A tryptophan in a surface loop is the landmark of this site on a Rap1a/Tai family immunity protein from Alphaproteobacteria. Near it lie a hydrophobic helical face, a glycine-rich loop and several aspartates. The structures and binding effects described here were all computed, and none was measured in a laboratory.

Target sequence: MKKLALMLALAGGPAAAQMITANELYDICAQTTDVEVAECYAYATGAHEAFSDAGRLGGLDKYCPPREASNAEIPRLFGQYLRQNQNTADWGASTVIYLALLDAYPCQ

Starting binder, an 86-residue minibinder: NDESDEDKKEKIEIIKEILKAIMEKQGQKKYKPIDYVIDVLDELKEAIEKGESEEEKRKIKNRILFLLNGMPSSEARDAYDIIKSM

Backbone model:
């Protein structure tokens, strides 16, 4: 799977990049280099912004971060969810982020 | 589309059985994400039974398609195609 995904990323356009798995993102988020830390944060924040917009427009279920929540927490919430739900390791990374945010930020 | 409500509900039940089979192979307590997909499928079934608007059913359908598209298995791809055709 990793070899096939890498080959698709090297050969393809945006659709190949959308197939990054939750485990691949987890590995990126576990690194301490400036580039990978920025990639992790940008991916998680970008996914969150898209899902928040979709929820506002009725295309996805909403989640409700409390006022004090920070987007910097999203990689941690993602990692927690993946560790608790290891069967999602080969799911799309953005889908697992969405499920993690739904789980962490229920609307009351 | 010309598909009857009963045919749509039958397709939903088939997809739920596929998802349950995937869960059984990996233990039920570790399958919270699949339980959520099943819950959204049940929301669609209920919307059909209650005669909700096409817009409301389309929104639920789109959530299911989003979730199935994020799953890696060929069974999830088959389920995606079934839901999309509805």
């Amino acid at each position: 799977m990793k070899k096939l995904a890498l080959m698709l990323a090297l050969a393809g356009g945006p659709a190949a990049a959308q197939m990054i798995t939750a485990n691949e993102l987890y590995d990126i988020c576990a690194q301490t280099t400036d580039v990978e830390v920025a990639e992790c944060y940008a991916y998680a924040t970008g996914a969150h912004e898209a899902f928040s917009d979709a929820g506002r427009l009725g295309g996805l279920d909403k989640y409700c971060p409390p006022r004090e929540a920070s987007n910097a927490e999203i990689p941690r919430l993602f990692g927690q969810y993946l560790r608790q739900n290891q069967n999602t390791a080969d799911w799309g990374a953005s889908t697992v982020i969405y499920l993690a945010l739904l789980d962490a930020y229920p609307c009351q | 589309n010309d598909e009857s409500d009963e045919d749509k509900k039958e397709k939903i039940e088939i997809i739920k059985e596929i998802l349950k089979a995937i869960m059984e192979k990996q233990g039920q307590k570790k399958y919270k994400p699949i339980d959520y997909v099943i819950d959204v499928l049940d929301e669609l079934k209920e919307a059909i039974e209650k005669g909700e608007s096409e817009e409301e059913k389309r929104k639920i359908k789109n959530r299911i398609l989003f979730l199935l598209n994020g799953m890696p298995s060929s069974e999830a791809r088959d389920a995606y195609d079934i839901i999309k055709s509805m």

In the starting model, binder residues Pro33, Ile34, Met71 and Pro72 surrounded that tryptophan, the target's Trp91. The binder's helices 2 and 3 supplied most other contacts. Each step made replacements in the binder and was judged against the working design, the best one so far.

E43R, within helix 2, was predicted to favor binding to the target. Glu43 had sat close to the target's Asp61, one negative charge beside another, and arginine turned that likely repulsion into a salt bridge. The binder's Arg63 also shifted, losing its packing against Asp61 but gaining a hydrogen bond to the backbone of target Gly58. This variant became the working design.

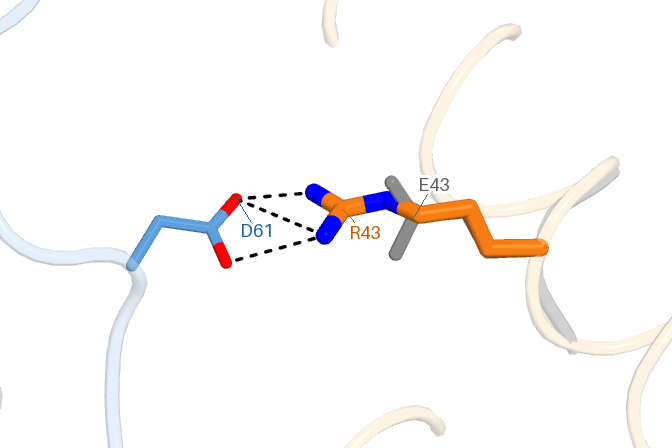
E43R beside Asp61, with the old side chain in gray, the new one in orange and target residues in blue. Each close-up shows one of several predicted models, with close polar atoms joined by dashes; the text goes by what most predictions agree on, which may be fewer bonds.

The K59N variant, altered in helix 3, showed essentially unchanged predicted binding. Lys59 had only grazed the target's Gly58, whereas the shorter asparagine rested against it. That small contact apparently added little, and the replacement was not kept.

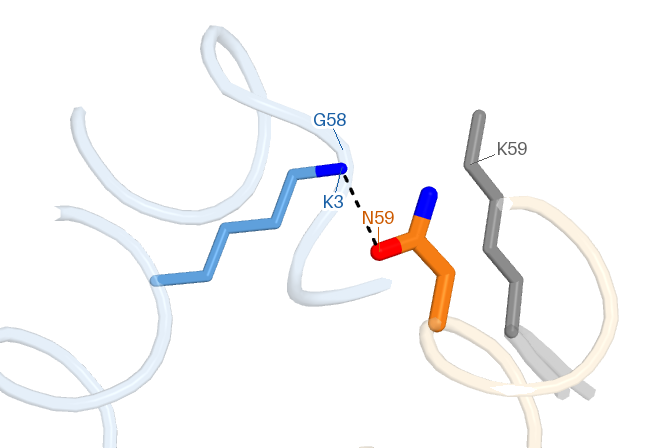
K59N with target residues Lys3 and Gly58.

With R43Y, K59S and P72K together, modelled binding suffered badly. Uncharged Tyr43 gave up the salt bridge to target Asp61. Lys72, in the loop after helix 3, kept proline's contact with target Trp91 but lost the one with Asp90. A new hydrogen bond from Ser59 to the target's Gly58 backbone evidently did not compensate, and the set was dropped.

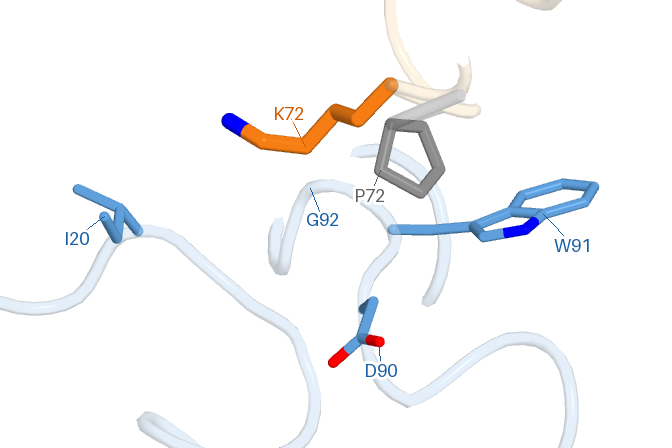
P72K with target residues Asp90, Trp91 and Gly92.

Combining I34M, R63F and G70L yielded a binder expected to grip far less firmly than the working design. It could not be placed reliably on the target, so only the old contacts offered clues. Ile34 had leaned on Trp91, Arg63 had paired with Asp61, and Gly70 had shared a backbone hydrogen bond with Gly92. Lost charge or added bulk could each have mattered, and all three replacements were discarded.

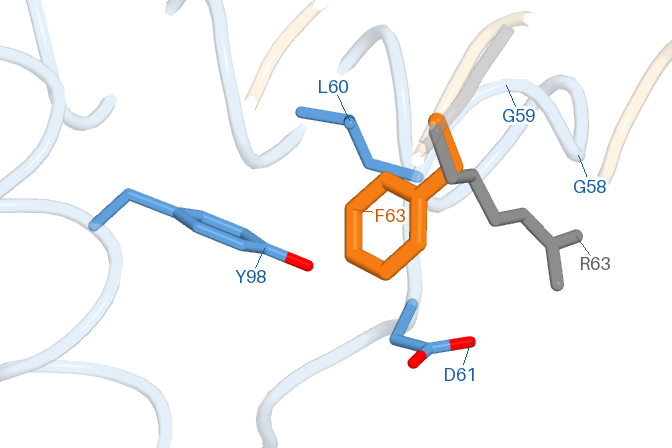
R63F laid onto the working design's pose, near target residues Gly58, Leu60, Asp61 and Tyr98.

For K59Q, L67Q and P72Y, the computed verdict was much worse binding. Again the model settled on no convincing arrangement. Lys59 and Leu67 had made only glancing target contacts, though a polar glutamine at 67 might have unsettled the binder's own packing. Tyrosine might also have been too large for proline's place against target Asp90 and Trp91. The working design stayed as it was.

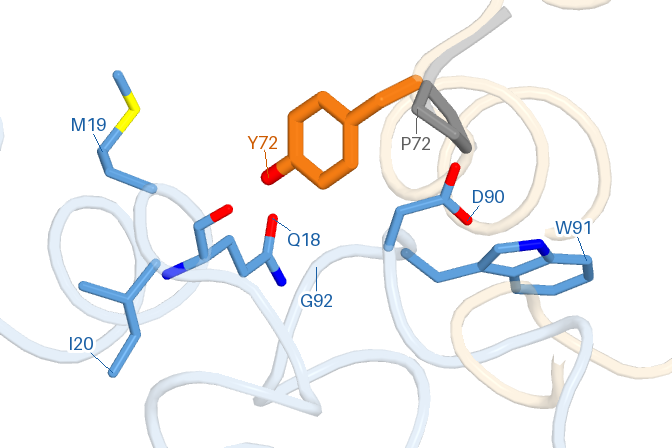
P72Y laid onto the working design's pose, near target residues Asp90, Trp91 and Gly92.

F66D, in helix 3, was predicted to disfavor binding strongly and was rejected. Phe66 had nestled against the target's Phe51, Leu60 and Tyr98, and without it the position of the binder became uncertain. Aspartate probably left this hydrophobic patch unfilled while bringing in a charge that is costly to remove from water.

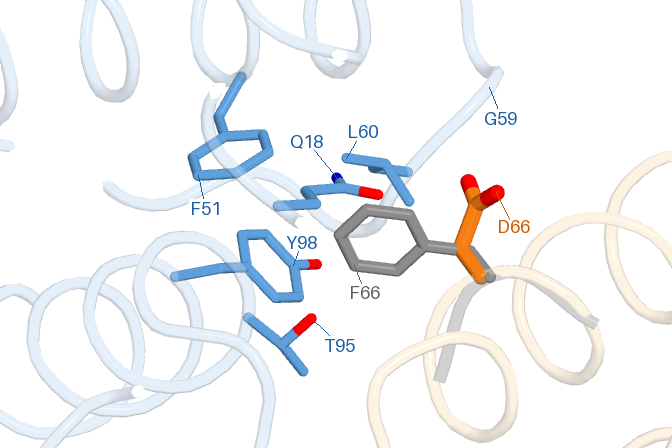
F66D laid onto the working design's pose, among target residues Phe51, Leu60, Thr95 and Tyr98.

The variant carrying K32S, R43K and P72A showed greatly reduced binding in the model. Lys43 preserved the salt bridge to target Asp61, but Ser32, in helix 2, lost the one to Asp103. Ala72 still touched target Asp90 but no longer reached Trp91. The cost could not be divided among the replacements, and none was retained.

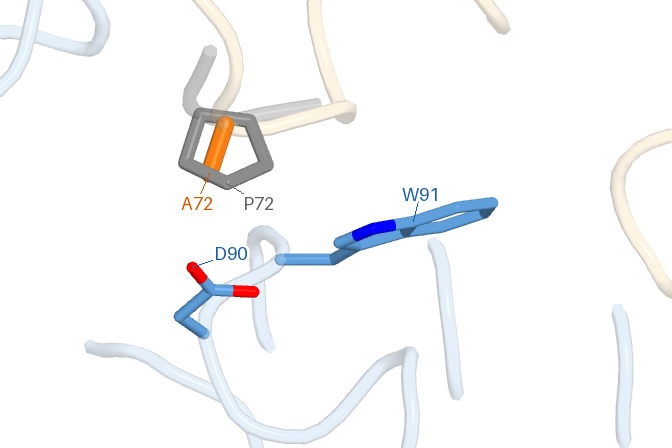
P72A beside target residues Asp90 and Trp91.

With P33G, in helix 2, predicted binding suffered. The proline ring had fitted against the target's Tyr81, Asn85, Thr88 and Trp91, while glycine merely brushed Tyr81, Trp91 and Leu99. Removing the ring probably left a gap and loosened the backbone, so proline stayed.

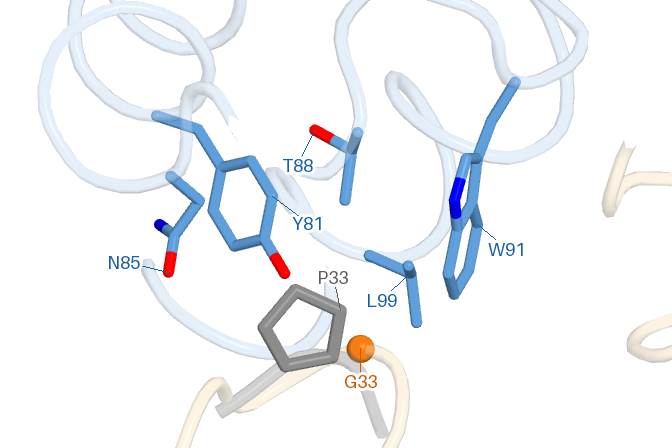
P33G among target residues Tyr81, Asn85, Thr88 and Trp91.

Q28G yielded a binder expected to hold on about as firmly as the working design. This position, in the loop before helix 2, lost its contact with target Asn87, while the binder's Tyr31 gained one with Thr88. The glutamine seemed dispensable, but its removal brought no advantage and was not adopted.

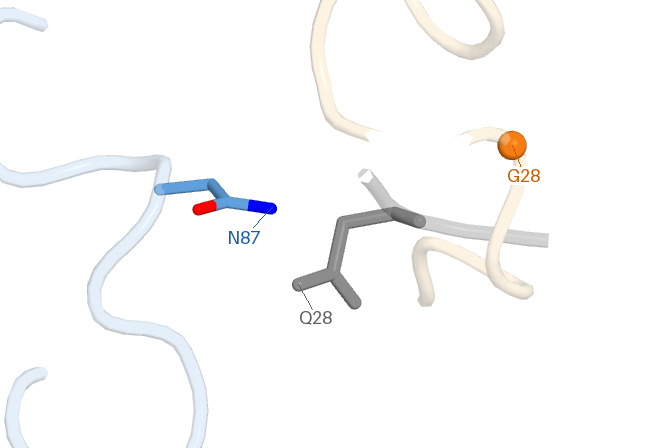
Q28G beside target residue Asn87.

The computed verdict on R63N, in helix 3, was improved binding. Asparagine kept the contact with target Leu60 but surrendered both the salt bridge to Asp61 and the hydrogen bond to Gly58. The gains came nearby: binder Tyr36 now packed and hydrogen-bonded with target Tyr98, and binder Phe66 reached Thr95. The smaller side chain may have let these aromatic residues seat better while Arg43 still satisfied Asp61. This became the working design.

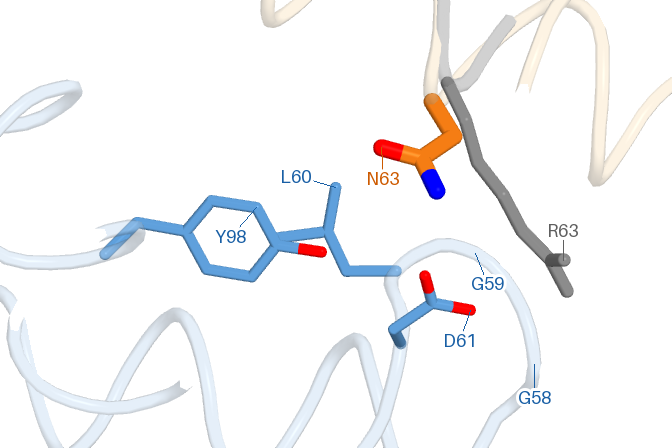
R63N with target residues Gly58, Leu60, Asp61 and Tyr98.

Y31E, in the loop before helix 2, had a roughly neutral influence on predicted binding. Tyr31 had lain against target Asn87 and hydrogen-bonded to the backbones of Asn87 and Thr88. Glutamate managed about as well by hydrogen-bonding to Asn87, suggesting that the ring was not essential. It was not carried forward.

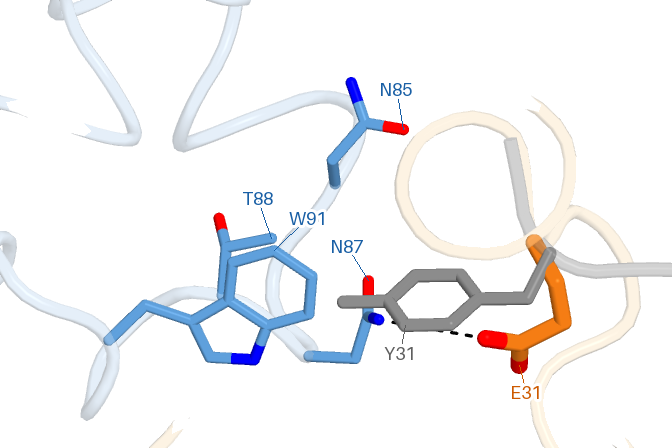
Y31E near target residues Asn87 and Thr88.

The Y36R, K59N and N63R variant showed sharply reduced computed binding. In helix 2, Arg36 found a salt bridge with target Asp103 and still touched Leu102, but lost tyrosine's hydrogen bonds to Asp61 and Tyr98 and its packing with Tyr98 and Leu99. Arg63 regained its bridge to Asp61, binder Phe66 lost Thr95, and Asn59 met Gly58 as lysine had. Extra charge pairs apparently could not replace a close aromatic fit, and the set was dropped.

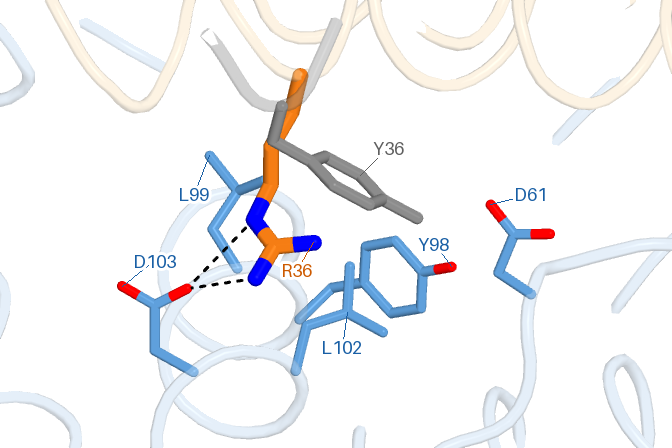
Y36R with target residues Asp61, Tyr98, Leu99, Leu102 and Asp103.

With G70F, at the end of helix 3, modelled binding fell steeply. The backbone hydrogen bond to target Gly92 survived and the ring added a contact with Met19, so the contacts did not explain the loss. A bulky side chain may have strained this close approach between backbones. Glycine was retained.

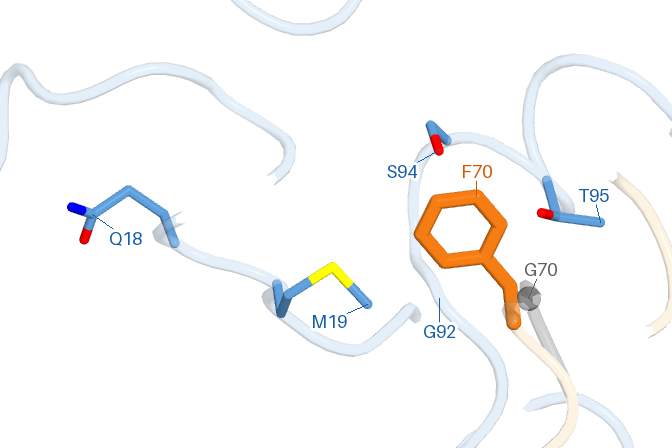
G70F with target residues Met19, Gly92 and Thr95.

Y31R yielded a binder predicted to grip far less firmly, and it was set aside. Arginine lost tyrosine's bonds to target Asn87 and Thr88 and found no lasting partner. Since glutamate had been tolerated here, the positive charge may also have been unwelcome.

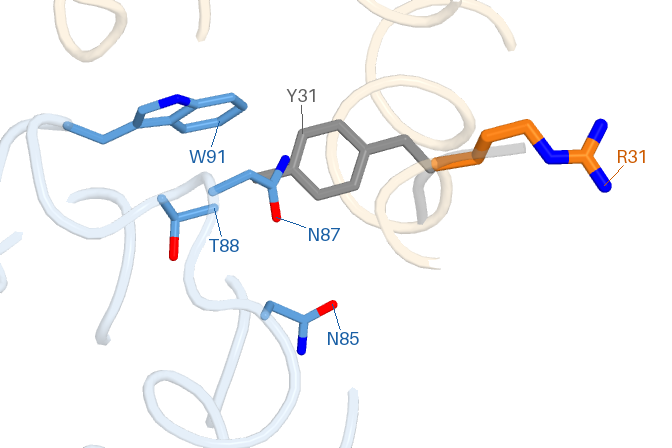
Y31R near target residues Asn87, Thr88 and Trp91.

For P33H, G70Q and P72W, the computed verdict was far worse binding, with no dependable placement on the target. Both prolines had touched target Trp91, and Gly70 had bonded to the adjacent Gly92. Enlarging all three plausibly crowded that loop, though no single replacement could be blamed. None was kept.

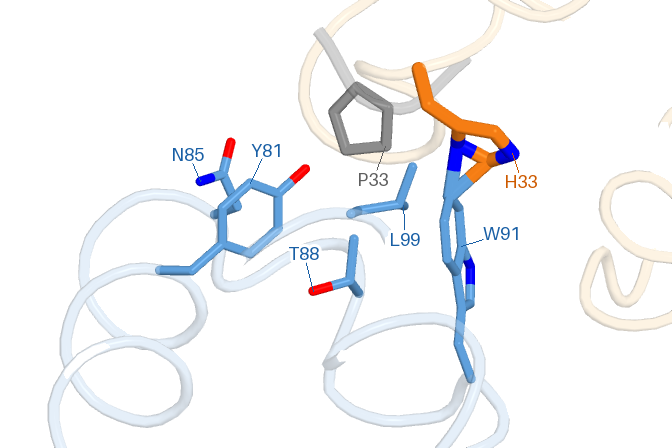
P33H with target residues Tyr81, Asn85, Thr88 and Trp91.

Y31D, K59N and N62S together were predicted to favor binding. Asp31 only skimmed target Asn87, giving up tyrosine's hydrogen bonds. In helix 3, Asn59 stayed against target Gly58, and Ser62 grazed Gly59 just as asparagine had. These contacts did not account for the gain. The shift toward negative charge might have helped, but no replacement could take the credit alone. All three entered the working design.

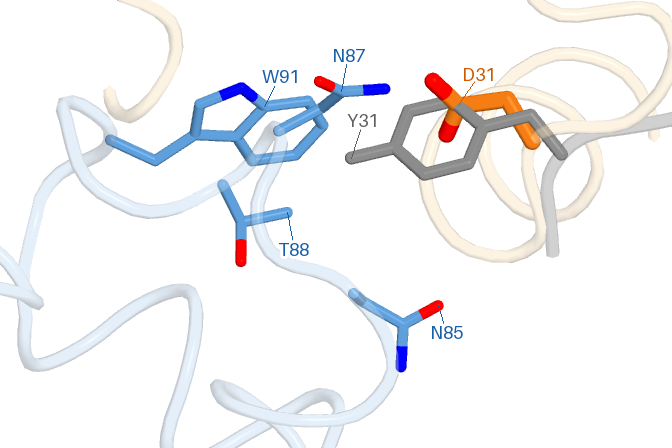
Y31D near target residues Asn87, Thr88 and Trp91.

The R43Y variant showed reduced predicted binding and was not adopted. Tyrosine made no stable target contact, so the salt bridge to Asp61 vanished, and binder Tyr36 also lost its packing against target Tyr98. Made on its own, this replacement supported the value of a positive charge at 43.

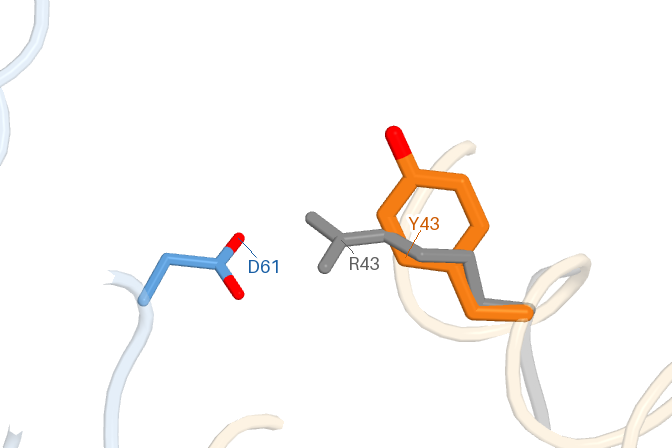
R43Y beside target residue Asp61.

The best design overall therefore carried Y31D, E43R, K59N, N62S and R63N. It was predicted to bind far better than the starting binder, with a confidently modelled interface in which Asn63 also hydrogen-bonded to target Tyr98.

Final binder: NDESDEDKKEKIEIIKEILKAIMEKQGQKKDKPIDYVIDVLDRLKEAIEKGESEEEKRNIKSNILFLLNGMPSSEARDAYDIIKSM

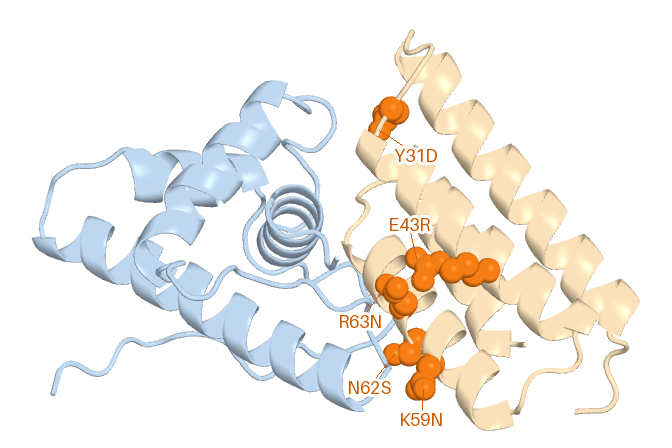
The whole final complex, with the target in pale blue, the binder in pale orange and the side chains that differ from the start as orange spheres.

For this target, the predictions favored an aromatic center: binder Phe66 against target Phe51, Leu60 and Tyr98, and binder Tyr36 against Tyr98, Leu99 and Leu102. Around the target's Trp91 and Gly92 they favored compact residues, namely Pro33, Gly70 and probably Pro72, which was only ever replaced in combination. Target Asp61 was best met by a positive side chain at binder position 43, with asparagine preferred to arginine at 63. Binder Lys32 paired with Asp103, though its worth was never isolated. Binder positions 28 and 59 appeared forgiving, and 31 accepted acidic residues. The models argued against an acid at 43 or 66, arginine at 31, bulk at 70, removing the ring at 33, and trading aromatic packing for extra salt bridges.